Engineer: The binder covers a mostly helical surface, with adjoining loops, on an anti-sigma factor antagonist from an unclassified Spirochaetota bacterium.

The target sequence: MVMRMKVSSEKKEKYTLISVKGTLSIENISPFEALLNKTVEEKSHILIDLSELTFIDSSSLGIIVVYFTKSERNERNFALLNVNPDIMQMFRITGLDKRIKIFRDDREAEAALGLGS

The starting antibody Fv: VH: QVQLVQSGAEVKKPGASVKVSCKASGYNFTLDFMHWVRQAPGQGLEWMGNIIPGDGMTNYAEKFKNRVTMTRDTSISTAYMELSRLRSDDTAVYYCARFEVLIRLHYWGQGTLVTVSS VL: DIVMTQSPLSLPVTPGEPASISCRSSQNLQNSNGDNYVEWYLQKPGQSPQLLIYKASNRQSGVPDRFSGSGSGTDFTLKISRVEAEDVGVYYCFQLFFSPLTFGQGTKVEIK

Structure prediction before any mutation:
Amino acid sequence: MVMRMKVSSEKKEKYTLISVKGTLSIENISPFEALLNKTVEEKSHILIDLSELTFIDSSSLGIIVVYFTKSERNERNFALLNVNPDIMQMFRITGLDKRIKIFRDDREAEAALGLGS
Amino acid sequence: QVQLVQSGAEVKKPGASVKVSCKASGYNFTLDFMHWVRQAPGQGLEWMGNIIPGDGMTNYAEKFKNRVTMTRDTSISTAYMELSRLRSDDTAVYYCARFEVLIRLHYWGQGTLVTVSS
Amino acid sequence: DIVMTQSPLSLPVTPGEPASISCRSSQNLQNSNGDNYVEWYLQKPGQSPQLLIYKASNRQSGVPDRFSGSGSGTDFTLKISRVEAEDVGVYYCFQLFFSPLTFGQGTKVEIK
């Protein structure tokens, strides 16, 4: 029962892609939060790939919302990719699915947000 | 120990506003969600909406959207629900509640009776 | 809005006997991985609601094993295998799959 969290980023031509693998909880979120903070400070558009995220607690979801709000204030895109059904349900009951853009994959997000190369 | 403690009962006249408070303790207030639910006398439970305390984002039931405002003060870990243009059928007990599907932690405040009468 | 219809609305019981409460949803509440986003609450007289069952069939920690939930899709059932005096109150089903979140009308369980 060892759940690892790994986070990485890839700088694209028009945005930064952040990928999260494993589980997010208040106990392990610091590397993800640090990367979010760095990327927001660089005023980059942000896409977050959640395809390999298997669990998120509500505290970690709140941190995502904080950085979404900061990106919005910077007039930069902040969107999520490939959110699994249980995590999508947390978005639905809080109304976040109507506020944070969620796309199936990077191609859909790039087309919708004008971030393709 | 999670606790949600609400402000005391209120009596209001039609057309007035009421603001109910809900003070949270025993968990990280800014990273969890707060819901508001009401119950008219002898009636069932009715969800009104929720707020995300970290950034103040709200989601209101359409029935209340034009009259309800949910806010918070993170410095004192307190959520608020304000209902304006009160009518007699707004007489109810108003609950704050922290409940989440994936975590299975469900805590309710003790309720605040708001009576609207002429 | 999703309508949650409970039956019966009033349920007088004799202590020690079983009780069963039905809840029907106007739409399917099961997601693609098979989870049903239905909860059951008990509101004892003069108290705030308390969670009994989540995801249709999982008992919340601290809830006696005489309470069980079942069902999927649109039809859900709460069963109490042997009703005790402390079980009196109003039982609500609740859906949290679609916003706005909605409760059933309630089923009042009382000792006859």

Analyst: All structures and outcomes here are computed, and none is measured. Numbering runs sequentially along each chain. H: and L: mark the heavy and light chains, and unprefixed residues are the target's.

Engineer: Give me a call on H:L102K/L:S99T: keep, cut, or indifferent?

Analyst: Keep; predicted binding improves, so this becomes the parent sequence. L:Ser99 in CDR-L3 only grazes Arg92, whereas threonine packs against Ile93 and hydrogen-bonds to Lys98. In CDR-H3, H:Lys102 gives up leucine's packing on Asp86 and Met90 and brushes Phe55. Threonine's combination of methyl and hydroxyl plausibly helps, though neither mutation is isolated.

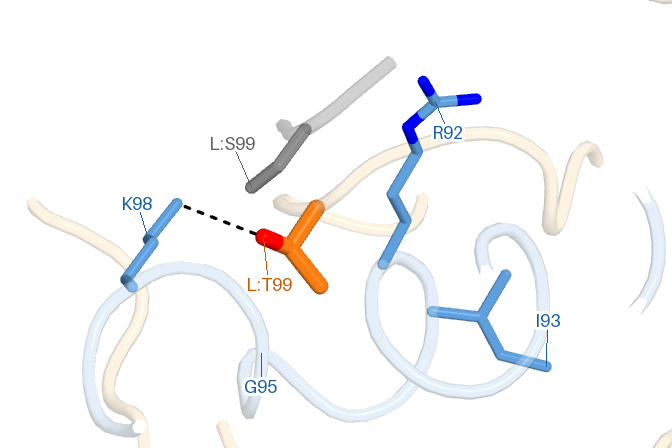
L:S99T near Arg92, Ile93, Gly95 and Lys98, with the old side chain gray, the new one orange and target residues blue. Throughout, dashed lines are the polar contacts of just the one model drawn; a bond that most other predictions lack is treated as absent in the text.

Engineer: Up, down, or flat: how does H:G54A affect binding?

Analyst: Up, in the prediction, and it carries forward. This CDR-H2 glycine has no stable contact, while alanine just reaches Val66. Elsewhere, H:Lys102 settles against Met90 and L:Asn31 against Pro85. The methyl may add a little hydrophobic contact or steady the loop.

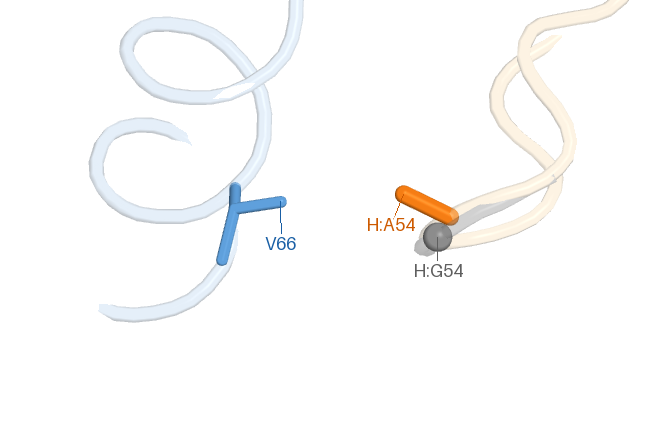
H:G54A beside Val66.

Engineer: If H:N28I/H:V101F were built, would it beat the parent sequence?

Analyst: Probably not; it is predicted to fall far short. Position 28 in CDR-H1 loses its faint touch on Ser59. H:Val101 packs on Ile93, and phenylalanine adds Met90, but hydrogen bonds vanish from H:Asn50 to the Thr94 backbone and from L:Thr99 to Lys98. The ring may be pushing its neighbors out of place.

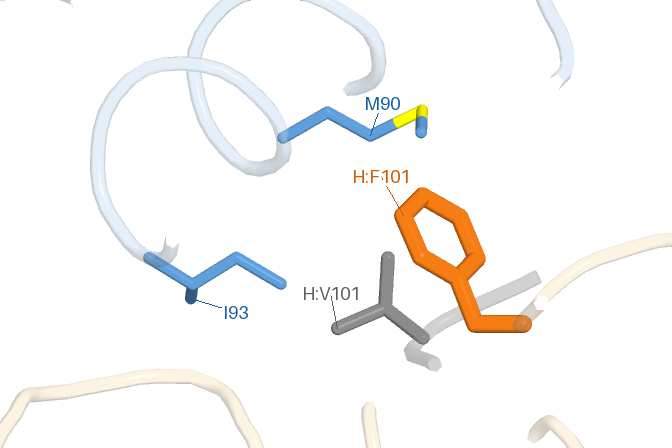
H:V101F against Met90 and Ile93.

Engineer: Should I prioritize H:I52V/H:V101F/L:F97Y?

Analyst: No; predicted binding falls sharply. Shortening H:Ile52 in CDR-H2 keeps Val65 but loses Gly62, and L:Tyr97 retains the backbone hydrogen bond to Gln89. H:Phe101 spreads over Gln89, Met90 and Ile93, and H:Asn50 and L:Thr99 again lose hydrogen bonds. The repetition casts suspicion on the ring at 101, although it never appears alone.

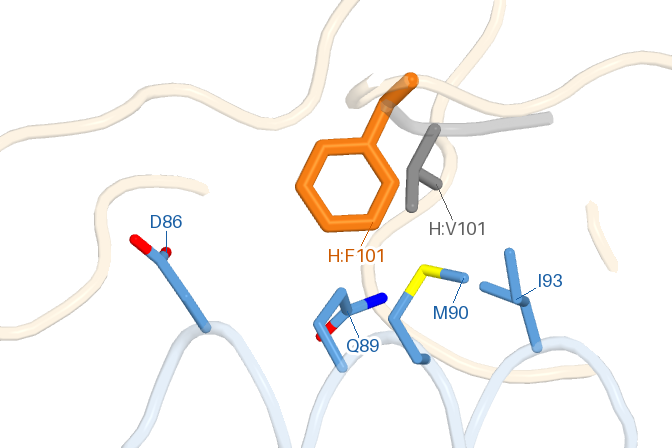
H:V101F among Asp86, Gln89, Met90 and Ile93.

Engineer: Keep or cut H:N28Y/L:S32F?

Analyst: Cut; modelled binding is much worse. H:Asn28 grazes Ser59 and L:Ser32, in CDR-L1, grazes Pro85, but neither aromatic replacement finds a lasting partner. H:Leu31 also comes off Ser59, and L:Asn31 off Pro85. Bulk at these edge positions may disturb the loops without burying anything.

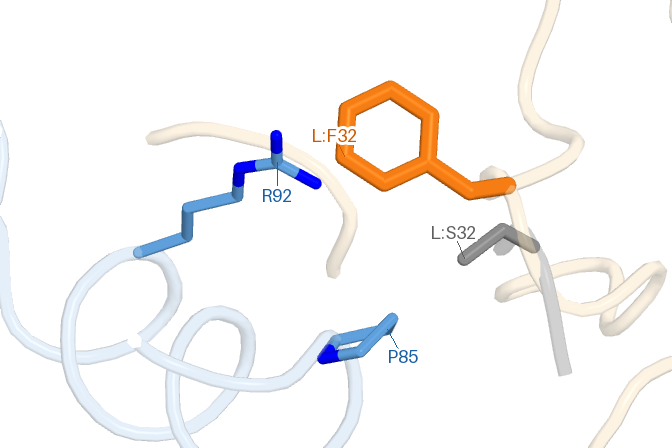
L:S32F near Pro85 and Arg92.

Engineer: Which way does H:R98F/L:Y37R move binding?

Analyst: Far down, by prediction. In CDR-L1, tyrosine packs on Gln89; arginine does too, adding a hydrogen bond there and a salt bridge with Asp86. But H:Phe98 in CDR-H3 loses arginine's light contact with Ser58, H:Asp55 loses its bond to Thr69, and H:Asn50 switches from the Thr94 backbone to Ile93. An attractive salt bridge does not rescue the pair.

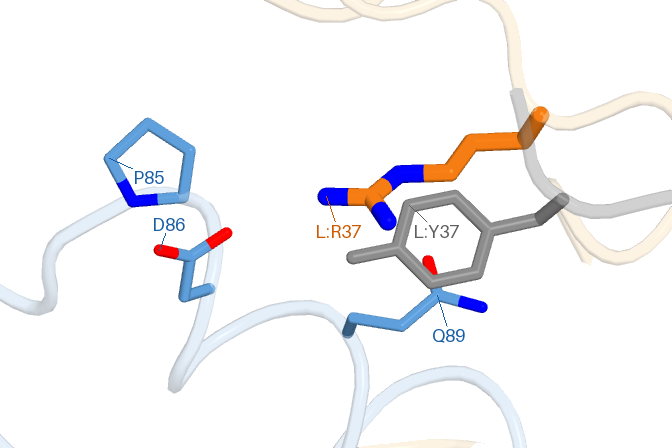
L:Y37R with Pro85, Asp86 and Gln89.

Engineer: Would H:F33Y outdo the parent sequence?

Analyst: Probably not; the prediction is far weaker. H:Phe33 in CDR-H1 rests on Thr94 and Leu96. Tyrosine lies against Ser58, Leu61 and Thr94 instead, and H:Asn50 loses its Thr94 bond. Only a hydroxyl is added, so I infer that this largely hydrophobic spot accommodates it poorly.

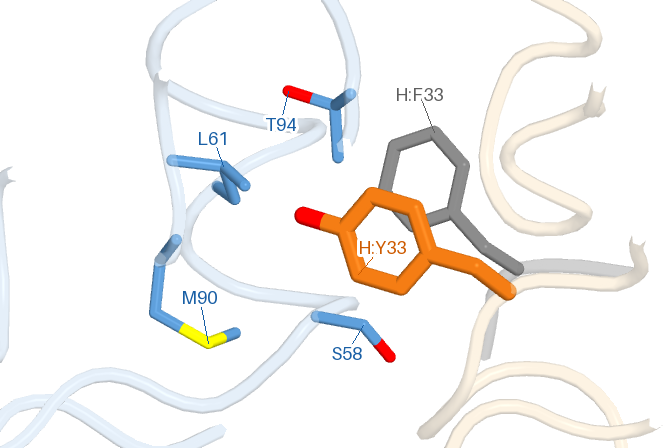
H:F33Y with Ser58, Leu61, Met90 and Thr94, the old binder overlaid on the new pose.

Engineer: Does H:D32F/H:F33M/L:N31H deserve priority?

Analyst: No; expected binding drops steeply. H:Asp32 hydrogen-bonds to Ser58, which phenylalanine does through its backbone. H:Met33 leaves Leu96 for Met90 and Ile93 while keeping Thr94, and L:His31 stays on Pro85. The binder shifts, gaining backbone bonds to Ser58 but losing the H:Asn50 and H:Asp55 hydrogen bonds. Phenylalanine at 33 may help set the pose.

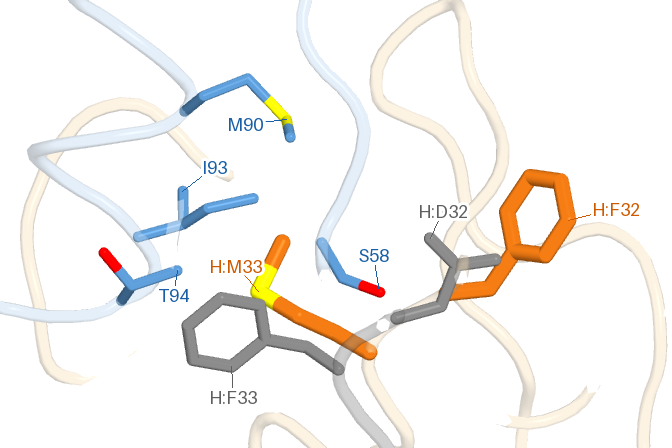
H:F33M and H:D32F with Ser58, Met90, Ile93 and Thr94, the old binder overlaid on the new pose.

Engineer: What is your call on H:L105Q/L:F97Y/L:T99Q?

Analyst: Keep; computed binding improves, and all three enter the parent sequence. L:Tyr97 adds packing on Gln89 to its backbone bond. L:Gln99 still packs on Ile93 and trades threonine's Lys98 bonds for one to the Ile93 backbone, plausibly through its longer reach. Position 105 in CDR-H3 has no settled contact either way. The credit cannot be divided.

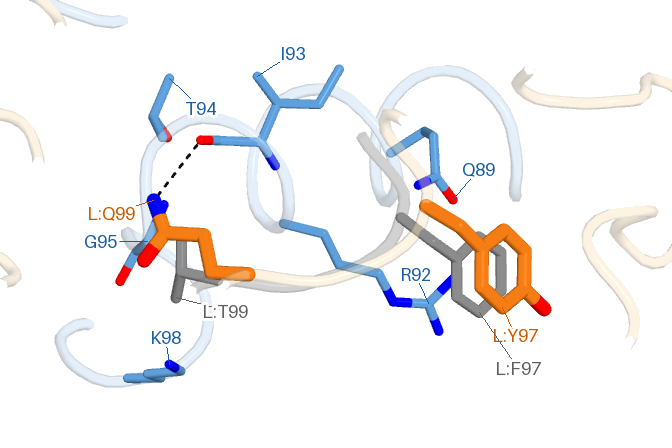
L:T99Q and L:F97Y with Gln89, Arg92, Ile93, Thr94, Gly95 and Lys98.

Engineer: Up, down, or flat for H:N59D/L:Y97F?

Analyst: Down, as modelled. H:Asn59 in CDR-H2 hydrogen-bonds to the Thr94 backbone, while aspartate only skims Thr94, Gly95 and Lys98. L:Phe97 preserves both kinds of Gln89 contact, though L:Asn33 loses its bond to Asp86. Aspartate is my suspect, since it cannot donate a hydrogen bond to a backbone carbonyl.

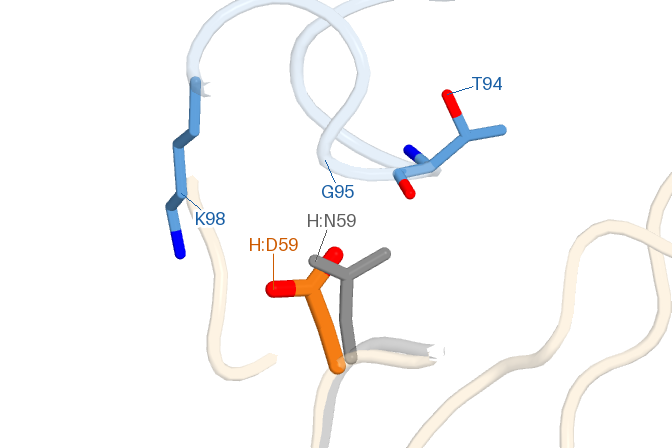
H:N59D near Thr94, Gly95 and Lys98.

Engineer: Would H:L31I/L:L96N beat the parent sequence?

Analyst: Probably not; it is predicted to do far worse, and no reliable pose emerges. In the parent sequence, H:Leu31 covers Ser59, Gly62 and Ile63, while L:Leu96 in CDR-L3 packs on Ile93 and bonds to Gln89 through its backbone. Altered branching or added polarity could spoil that packing, but there are no trustworthy new contacts to judge by.

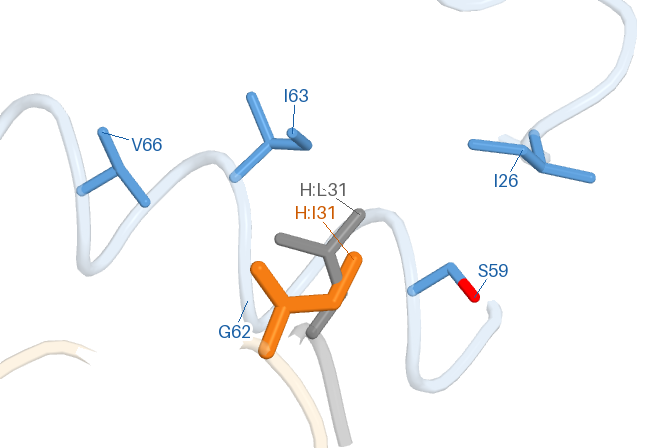
H:L31I with Ile26, Ser59, Gly62, Ile63 and Val66.

Engineer: Should I put H:A54G/L:N33V high on the list?

Analyst: No; predicted binding falls a long way. H:Ala54 now packs on Val65, and L:Asn33 in CDR-L1 packs on Pro85 and hydrogen-bonds to Asp86. Neither replacement holds any contact. Glycine undoes an earlier gain and valine has no polar group for Asp86, so both may contribute.

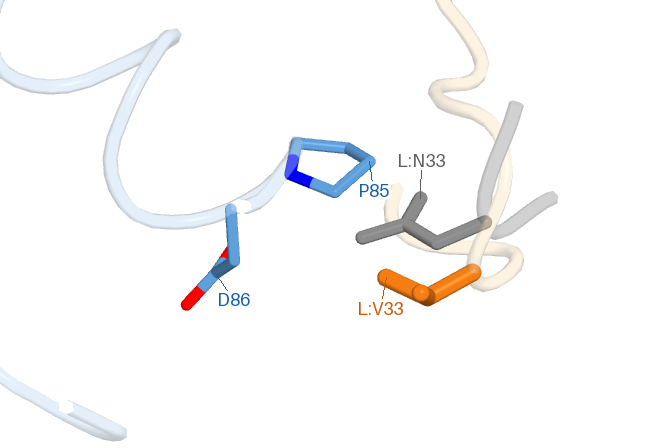
L:N33V near Pro85 and Asp86.

Engineer: Keep, cut, or indifferent on H:L31W/H:D32E?

Analyst: Cut; modelled binding worsens. Tryptophan keeps Ser59 and reaches Ile26 but abandons Gly62 and Ile63. H:Glu32 turns a faint Ser58 contact into a hydrogen bond, yet H:Glu100 loses its own bond to that serine. H:Phe33 also leaves Leu96, and L:Tyr37 loses Asp86. Leucine probably fits this helix face better.

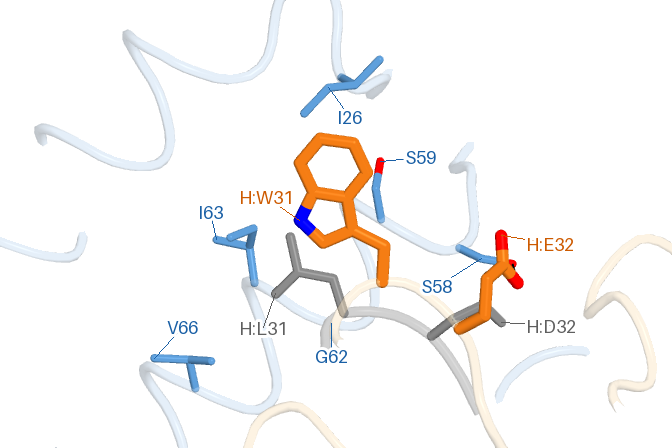
H:L31W and H:D32E with Ile26, Ser58, Ser59, Gly62, Ile63 and Val66.

Engineer: How does H:M57V/L:D35H affect binding?

Analyst: It goes up in the prediction, giving a new parent sequence. Valine in CDR-H2 packs on Arg99 just as methionine does. In CDR-L1, L:Asp35 puts a negative charge beside Asp86, whereas histidine packs against it and forms a hydrogen bond. L:Asn33 also gains a bond to Asn84. Relieving the repulsion is the likeliest explanation, though the mutations come together.

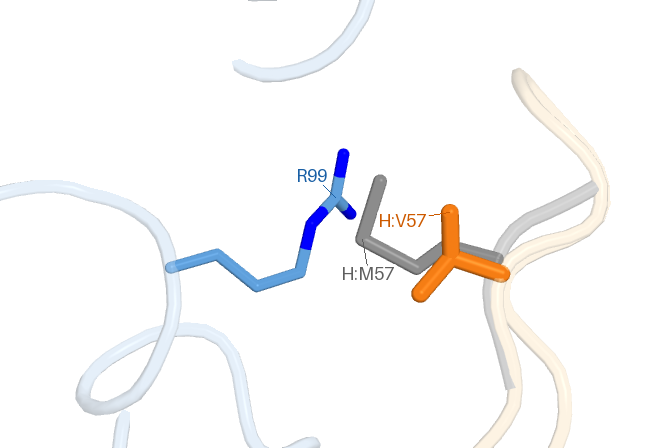
H:M57V against Arg99.

Engineer: Would L:F98Q do better than that?

Analyst: Probably not; they are predicted to be about even, so phenylalanine stays. Its ring in CDR-L3 packs on Arg92, and glutamine hydrogen-bonds to it instead. Arginine offers both a greasy stem and a polar tip, which may explain the even trade.

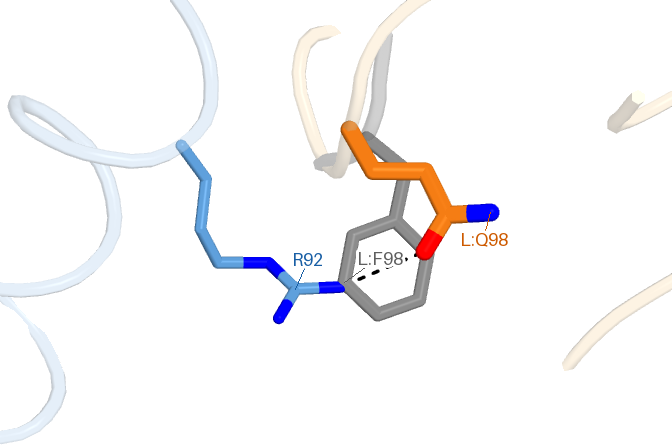
L:F98Q beside Arg92.

Engineer: Which design comes out best overall?

Analyst: The one from the H:M57V/L:D35H round. Relative to the start it carries H:G54A/H:M57V/H:L102K/H:L105Q/L:D35H/L:F97Y/L:S99Q. Its predicted binding is far better, and its interface is modelled with confidence.

Its sequence: VH: QVQLVQSGAEVKKPGASVKVSCKASGYNFTLDFMHWVRQAPGQGLEWMGNIIPADGVTNYAEKFKNRVTMTRDTSISTAYMELSRLRSDDTAVYYCARFEVKIRQHYWGQGTLVTVSS VL: DIVMTQSPLSLPVTPGEPASISCRSSQNLQNSNGHNYVEWYLQKPGQSPQLLIYKASNRQSGVPDRFSGSGSGTDFTLKISRVEAEDVGVYYCFQLYFQPLTFGQGTKVEIK

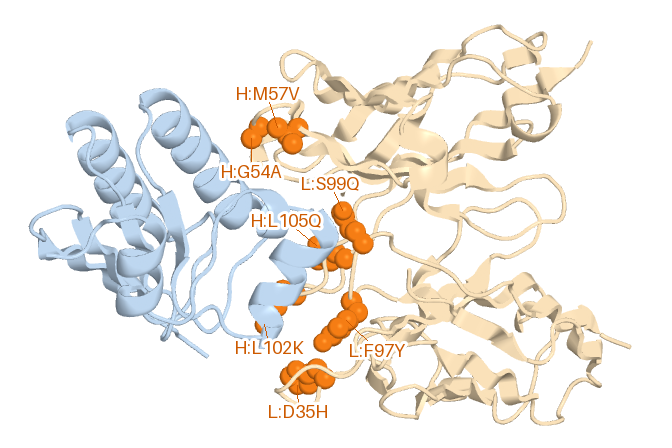
The whole final complex, target pale blue and binder pale orange, with side chains that differ from the start as orange spheres.

Engineer: So what does this target want from a binder?

Analyst: The predictions favor closely fitted hydrophobic side chains on the helices: H:Leu31 on Gly62 and Ile63, H:Phe33 on Leu61, Thr94 and Leu96, H:Ile52 and H:Ala54 on Val65, and H:Val101 and L:Leu96 on Ile93.

Around them, they favor hydrogen-bond donors: H:Asn50 and H:Asn59 for the Thr94 backbone, L:Gln99 for the Ile93 backbone, and L:Asn33, L:His35 and L:Tyr37 for Asp86. H:Asp55 pairs with Thr69 and Arg99, and L:Tyr97 holds Gln89. Facing Arg92, a ring or an amide serves about equally.

They argue against tyrosine at H:33 and, less certainly because those mutations come in groups, against acids at L:35 or H:59 and large rings at H:31, H:101 or the loop edges. Above all, avoid buying a new contact at the cost of the existing hydrogen-bond network.